Researcher: The target is a phage tail assembly protein from Neisseriaceae: MAKLKFQPNPTFKLLVSVPIAGQLEDEEVTFTVKYLTRKQLGEMVEKADESLYDYLCRSLKYLVVGWDLDVEFNEQNLDILLDNYPQIPERFKDKYLKEYLGNAEKN

The starting nanobody, numbered sequentially, is: QVQLQESGGGLVQPGGSLRLSCSASGSSLSDYDTGWYRQALGKQRELVANIYTKGNTNYIDSVKGRFTISRDNAKNMVYLQMNSLKPEDTAVYFCNAEDPKSSRSSSGDQYWGQGTQVTVSS

A model of the two together, with the target as the first chain:
């Protein structure tokens, strides 16, 4: 019996782990993120003279539509989170691509 | 497995209000992240609002301040109160439940209702 949906779910959950200084275990944040089509992914490109970090933050802000943190999800709180944990943008992008492309979990 | 049924859609004038209801059977909604999505004609289905198992809520920018999601665990219901409706809110609205305990991927099983039409026009 085929299980492939013709239209993918419009969002999915993305678990991003963050190492904490002085802590053995990583902490996790769960984002609710947009599922982008191949065409939409192709439209996400770095701007001239944009740093990689700024691109990764802008990309994250475009993709994220919610989170499981105890504070309200909004742009101001997202800016605070990314400033407090600058490891998140790169880990987010790596995790998004792994989930989108069918990931290393199957290895 | 959870089964979802929406109700409360209809035709309203701009500035009007509607309350959507979603009843669940087969499982307790308290075990799921639940939410409302909408799909306008010719567009992709998009998130509108969701409520996590912990009770915290999330809204897309275009509905903040106008829509309120709530859940009644005793009745196994999730609601969307829609105020100050605009023509751009016209869509089929779907109830969604997602298992927050993803097994091998971040995207766990998602369950959908059949949808209820909301039309905002003069």
């Amino acid at each position: 019996m085929a299980k492939l949906k013709f239209q993918p779910n419009p969002t999915f959950k993305l678990l991003v782990s963050v190492p904490i200084a002085g802590q053995l275990e990583d902490e996790e944040v769960t984002f609710t993120v947009k599922y982008l089509t191949r065409k939409q992914l192709g439209e996400m490109v770095e701007k001239a003279d944009e740093s990689l970090y700024d691109y990764l933050c802008r990309s994250l802000k475009y993709l994220v539509v919610g989170w499981d943190l105890d504070v309200e999800f909004n742009e101001q709180n997202l800016d605070i989170l990314l400033d407090n944990y600058p490891q998140i943008p790169e880990r987010f992008k790596d995790k998004y691509l792994k989930e989108y492309l069918g990931n290393a979990e199957k290895n | 497995q959870v089964q979802l049924q929406e109700s409360g859609g209809g035709l309203v004038q701009p500035g009007g209000s509607l309350r959507l209801s979603c009843s669940a059977s087969g499982s307790s909604l308290s075990d799921y992240d639940t939410g409302w999505y909408r799909q306008a004609l010719g567009k992709q289905r998009e998130l509108v609002a969701n409520i996590y198992t912990k009770g915290n809520t999330n809204y897309i920018d275009s509905v903040k301040g106008r829509f309120t999601i709530s859940r009644d665990n005793a009745k196994n219901m999730v609601y969307l109160q829609m105020n100050s409706l605009k023509p751009e809110d016209t869509a089929v609205y779907f109830c969604n439940a997602e298992d927050p305990k993803s097994s091998r991927s971040s995207s766990g099983d998602q369950y959908w209702g059949q949808g209820t039409q909301v039309t905002v026009s003069s």

Modeller: All structures and binding effects discussed here are computed rather than measured.

Researcher: The binder's E98, in CDR3, lies against target K13 and forms a salt bridge with it. Does E98D weaken binding?

Modeller: Not weaker, just equivalent in the prediction, so E98 stays. Aspartate keeps the salt bridge, which suggests that charge matters more here than length.

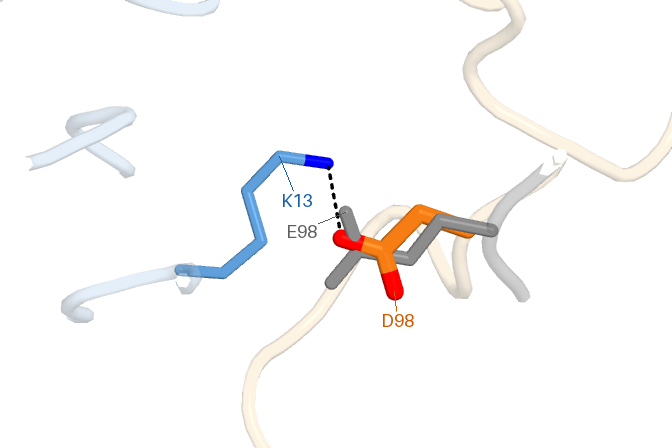
E98D beside target K13, with the old side chain gray, the new one orange and the target blue. In every panel, a dashed line is a polar contact in that particular model; the text counts only contacts that most of the models share.

Researcher: In CDR2, N56 hydrogen-bonds to the backbone of target L69, while S106 in CDR3 has no stable contact. Is N56F/S106R predicted to bind better?

Modeller: No, predicted worse, and it is dropped. F56 rests against target D70 without the backbone bond, and R106 finds no lasting partner. The ring may be a poor exchange for that bond, though either edit could be responsible.

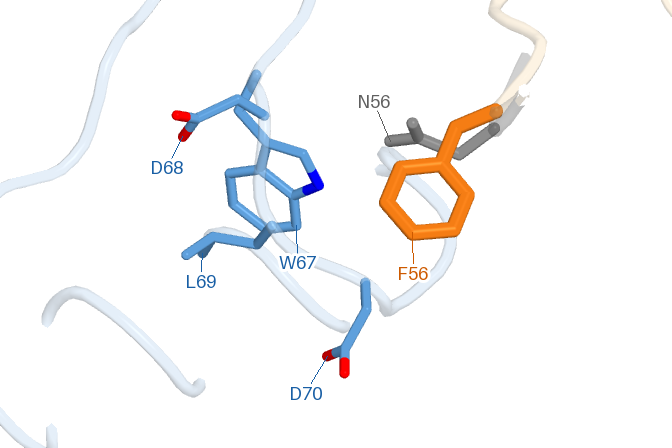
N56F with target W67, D68, L69 and D70.

Researcher: Y52 in CDR2 lies against target W67 and D68, and hydrogen-bonds to T32 and the W67 backbone. Is Y52A better, worse or equivalent?

Modeller: A far worse predicted binder, with no reliable placement on the target. Alanine probably leaves too much space unfilled, and Y52 stays.

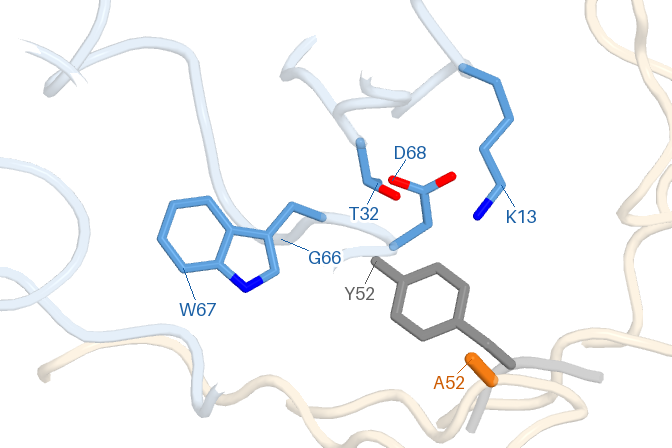
Y52A with target T32, W67 and D68.

Researcher: Q110 in CDR3 touches target N9 and hydrogen-bonds to the T11 backbone. What affinity change is expected for Q110R?

Modeller: A predicted decrease, so Q110 stays. Arginine keeps those contacts and adds a bond to T11, but the binder's K64 loses its bond to the target's F73 backbone. That distant loss may contribute; the local contacts don't explain the result.

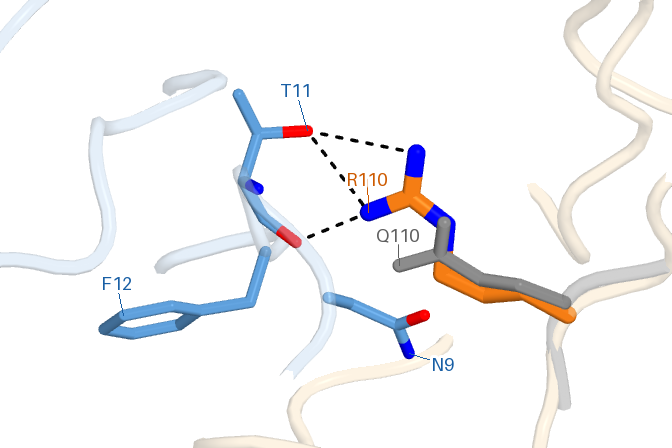
Q110R with target N9, T11 and F12.

Researcher: Y52D/S106D replaces the tyrosine lying against target W67 and D68, plus the unengaged serine. Does it make a weaker binder?

Modeller: Yes, predicted far weaker, with no dependable binding arrangement, so it is discarded. A short, negative side chain beside target D68 is plausibly repelled, although the edits aren't separated.

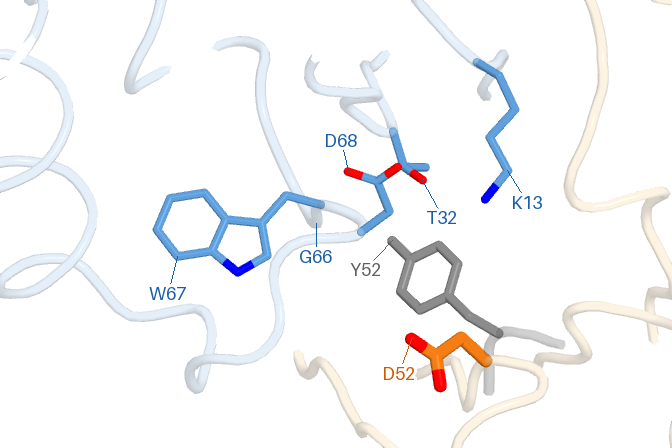
Y52D with target T32, W67 and D68.

Researcher: N56V/S107Q changes the asparagine bonded to the target's L69 backbone and a CDR3 serine without a stable contact. Is this variant predicted to bind better?

Modeller: Yes, predicted better, and it becomes the best design so far. V56 sits against target D68, while Q107 bonds to the target's N9 backbone and touches its Y35. The binder's D33 and Y52 also settle against target K13, and its K54 against D68. Compact valine may let CDR2 fit more closely, but neither edit can take sole credit.

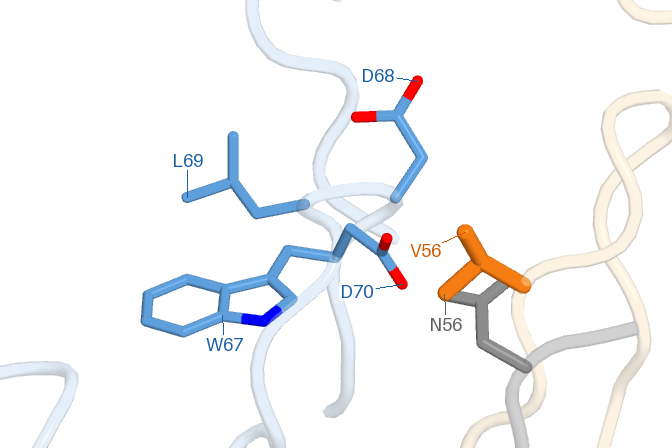
N56V with target W67, D68, L69 and D70.

Researcher: In that design, S106 rests against target F12. How does S106G compare: better, worse or equivalent?

Modeller: Equivalent as modelled, so serine stays. Glycine has no steady partner, while the binder's R104 gains contact with target K106, perhaps compensating.

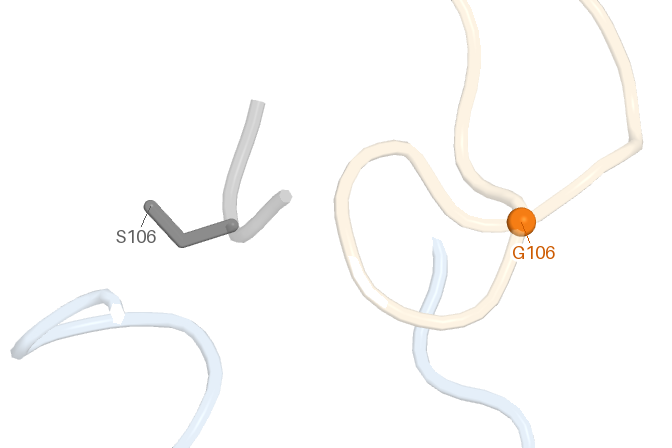
S106G, with the old binder laid onto the new pose and no target residue close enough to draw.

Researcher: E98 now bonds to the backbone of target K13, besides its packing and salt bridge, and S103 in CDR3 grazes target E99. What is the expected affinity change for E98R/S103T?

Modeller: A large predicted decrease, with no convincing placement, so neither is kept. The likely cause is a positive charge facing K13, though S103T could contribute.

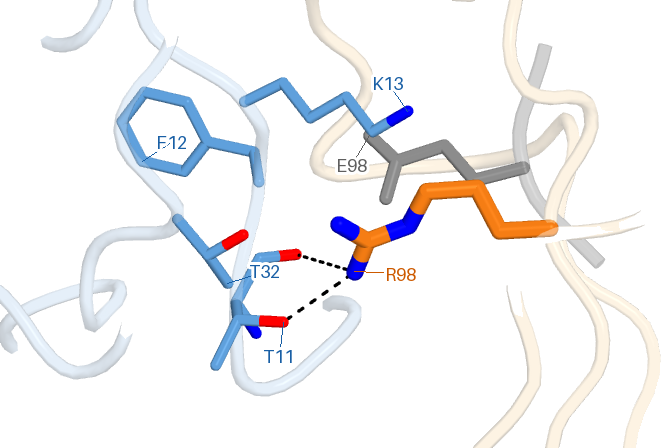
E98R with target T11, F12, K13 and T32.

Researcher: S105 in CDR3 only brushes target E99. Does S105T weaken binding?

Modeller: No, predicted binding is about the same, and S105 stays. Threonine brushes E99 too, so its extra methyl probably has little to press against.

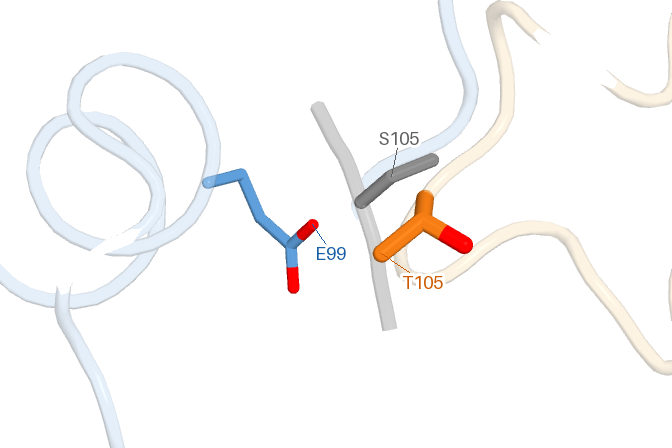
S105T with target E99.

Researcher: Y52 now lies against target K13, W67 and D68, still bonding to T32 and the W67 backbone. Is Y52L predicted to be the better binder?

Modeller: Yes, predicted better, and it is carried forward. Leucine keeps only the D68 contact. The binder's N58 switches its bond from the target's V65 backbone to that of W67, and binder S103 and S106 gain backbone bonds to target K13 and N9. Binder D33 and Y37 lose some packing. Given alanine's result, position 52 seems to need hydrophobic bulk more than tyrosine's hydrogen bonds.

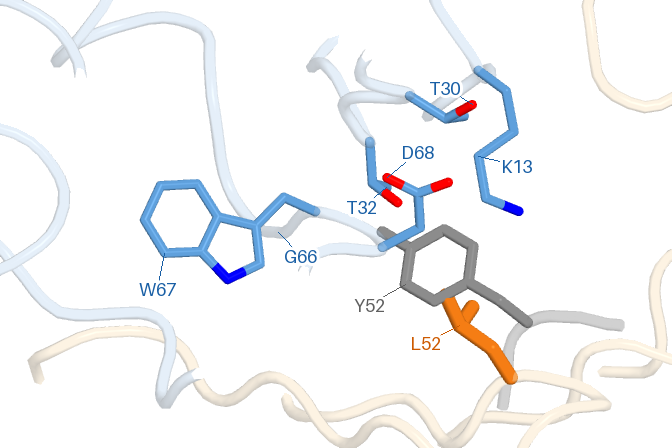
Y52L with target K13, T32, W67 and D68.

Researcher: P100 in CDR3 makes no consistent contact. Is P100Y better, worse or equivalent?

Modeller: A better predicted binder, and now the best design so far. Y100 lies against target K13, L15 and T30, and the binder shifts. Its N50 bonds to target T32, and its Y37 and E98 pack against T11 and K13, while its S103 and R104 lose contacts with K13 and L15. Covering the target's strands may help, as may freeing the loop from proline's constraint.

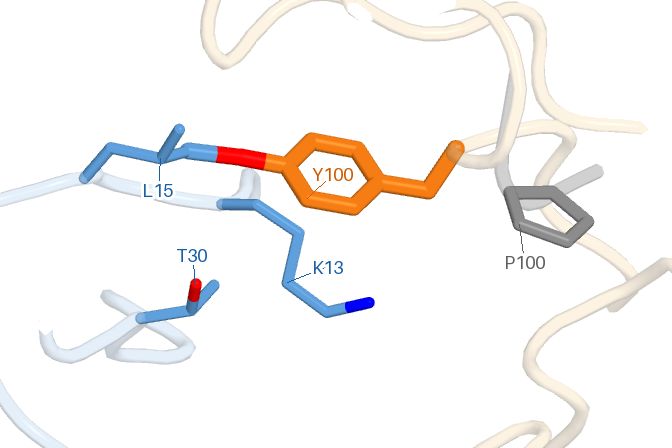
P100Y with target K13, L15 and T30.

Researcher: With N50 in CDR2 bonded to target T32, what affinity change is expected for N50K?

Modeller: A large computed decrease, so N50 stays. Lysine still bonds to T32 and binder D33 gains packing against target K13, but E98 loses its salt bridge to K13 and V56 leaves target D68. The longer, positive side chain probably disturbs both fit and charge pairing.

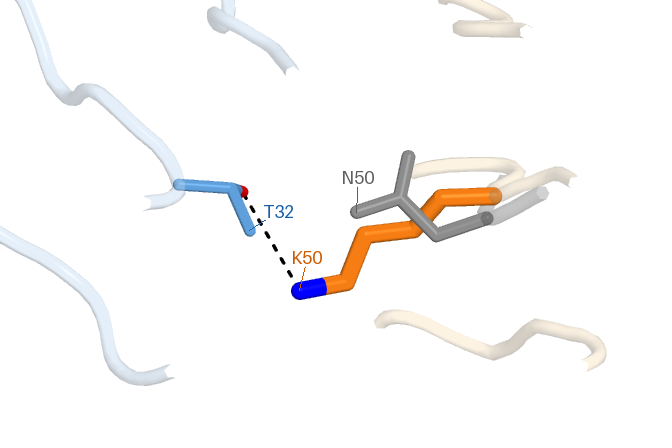
N50K with target T32.

Researcher: L52 touches target D68, and N58, also in CDR2, touches target G66 and bonds to the W67 backbone. Does L52S/N58Y make a weaker binder?

Modeller: Yes, far weaker in the prediction, without a trustworthy pose, so it is dropped. Serine may remove needed bulk, or tyrosine may crowd the target's backbone.

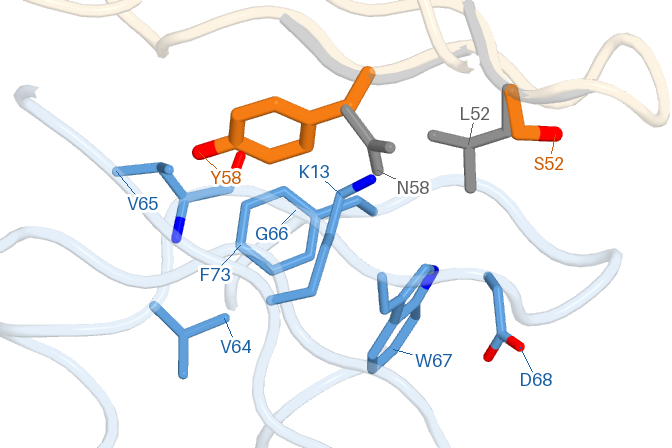
L52S/N58Y laid onto the earlier design's pose, with target V65, G66, W67 and D68.

Researcher: Y100 covers target K13, L15 and T30, and S106 touches target F12. Is Y100N/S106N predicted to bind better?

Modeller: No, predicted comparable, and it isn't adopted. N100 has no stable contact, N106 grazes target E99, and binder Q107 takes up F12. The tyrosine's packing thus looks dispensable in this combination, so its earlier benefit may partly reflect removing proline.

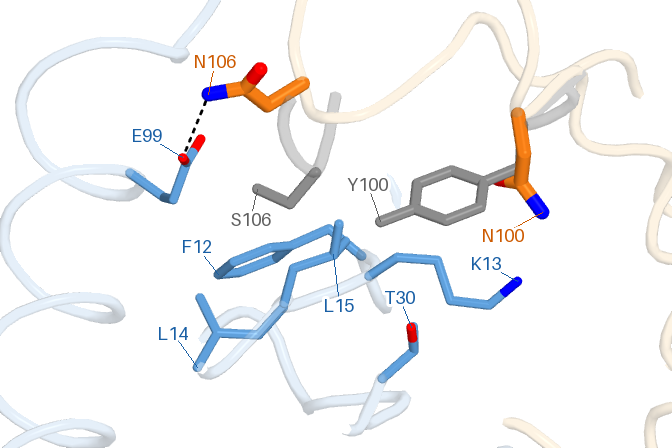
Y100N/S106N with target F12, K13, L15, T30 and E99.

Researcher: N50 bonds to target T32, and Y59 in CDR2 just reaches target F73. Is N50I/Y59E better, worse or equivalent?

Modeller: Far worse as modelled, with the binder's placement uncertain, so both are rejected. Isoleucine's side chain cannot make the T32 bond, which may matter, but the new charge at 59 could also be responsible.

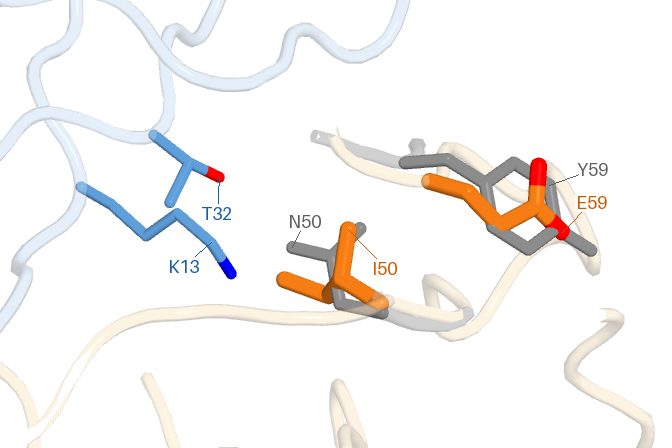
N50I/Y59E laid onto the earlier design's pose, with target K13 and T32.

Researcher: Q107 no longer has a steady partner in the best design so far. What affinity change is expected for Q107Y?

Modeller: None to speak of is predicted, so Q107 stays. Tyrosine only skims target K106, probably too lightly to matter.

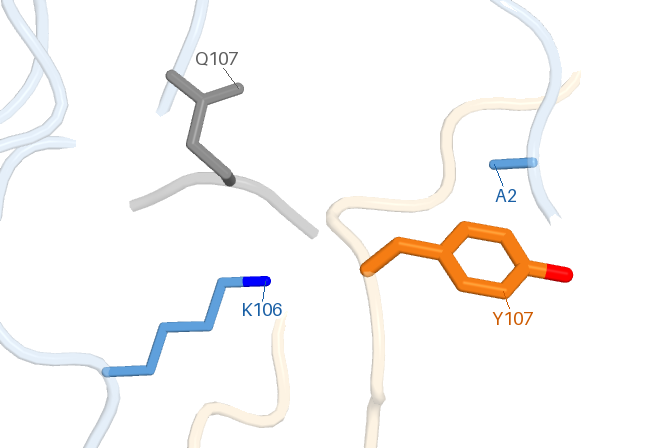
Q107Y with target A2 and K106, the old binder laid onto the new pose.

Researcher: N58 touches target G66 and bonds to the W67 backbone, while S106 rests against target F12. Does N58F/S106F weaken binding?

Modeller: Yes, predicted far weaker, with no reliable arrangement, and it is discarded. Both variants with a ring at 58 fare badly, suggesting that a small polar residue suits this stretch of backbone, though neither isolates that edit.

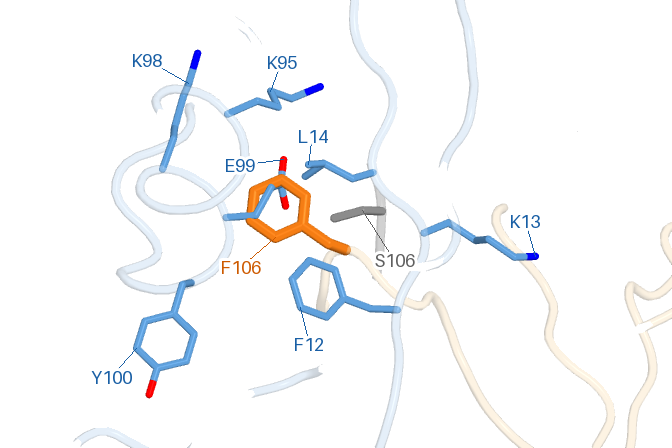
S106F laid onto the earlier design's pose, with target F12, K13, L14 and E99.

Researcher: Which design is best overall?

Modeller: The one carrying Y52L/N56V/P100Y/S107Q, predicted to bind far better than the start, with a confidently modelled interface: QVQLQESGGGLVQPGGSLRLSCSASGSSLSDYDTGWYRQALGKQRELVANILTKGVTNYIDSVKGRFTISRDNAKNMVYLQMNSLKPEDTAVYFCNAEDYKSSRSSQGDQYWGQGTQVTVSS

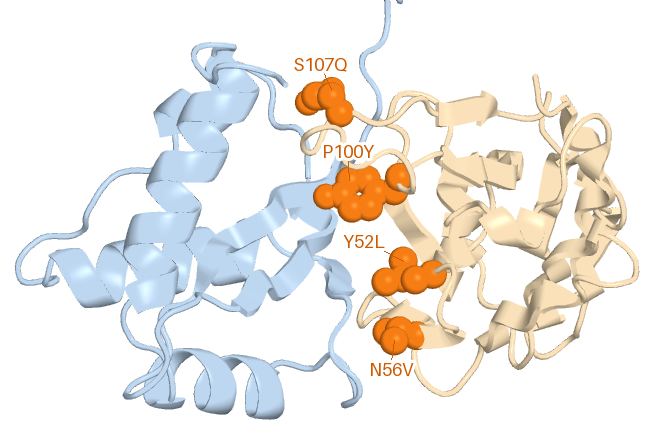
The final complex, with the target pale blue, the binder pale orange and side chains that differ from the start as orange spheres.

Researcher: What does this target want from a binder?

Modeller: The predictions favor acidic residues around target K13, supplied by D33 and either glutamate or aspartate at 98. Against target D68, they favor medium-sized hydrophobic side chains: leucine at 52 and, less certainly, valine at 56. Small polar asparagines at 50 and 58 suit target T32 and the W67 backbone.

The binder's framework residues Y37, R45 and W112, together with Q110, hold the target's N9 to T11 stretch, though only Q110 is varied here. Tyrosine is favored over proline at binder position 100, while 105 to 107 tolerate some change.

The predictions argue against positive charge at binder positions 50, 110 and probably 98, against very small and probably acidic residues at 52, and, on paired edits only, against aromatic rings at 56 and 58.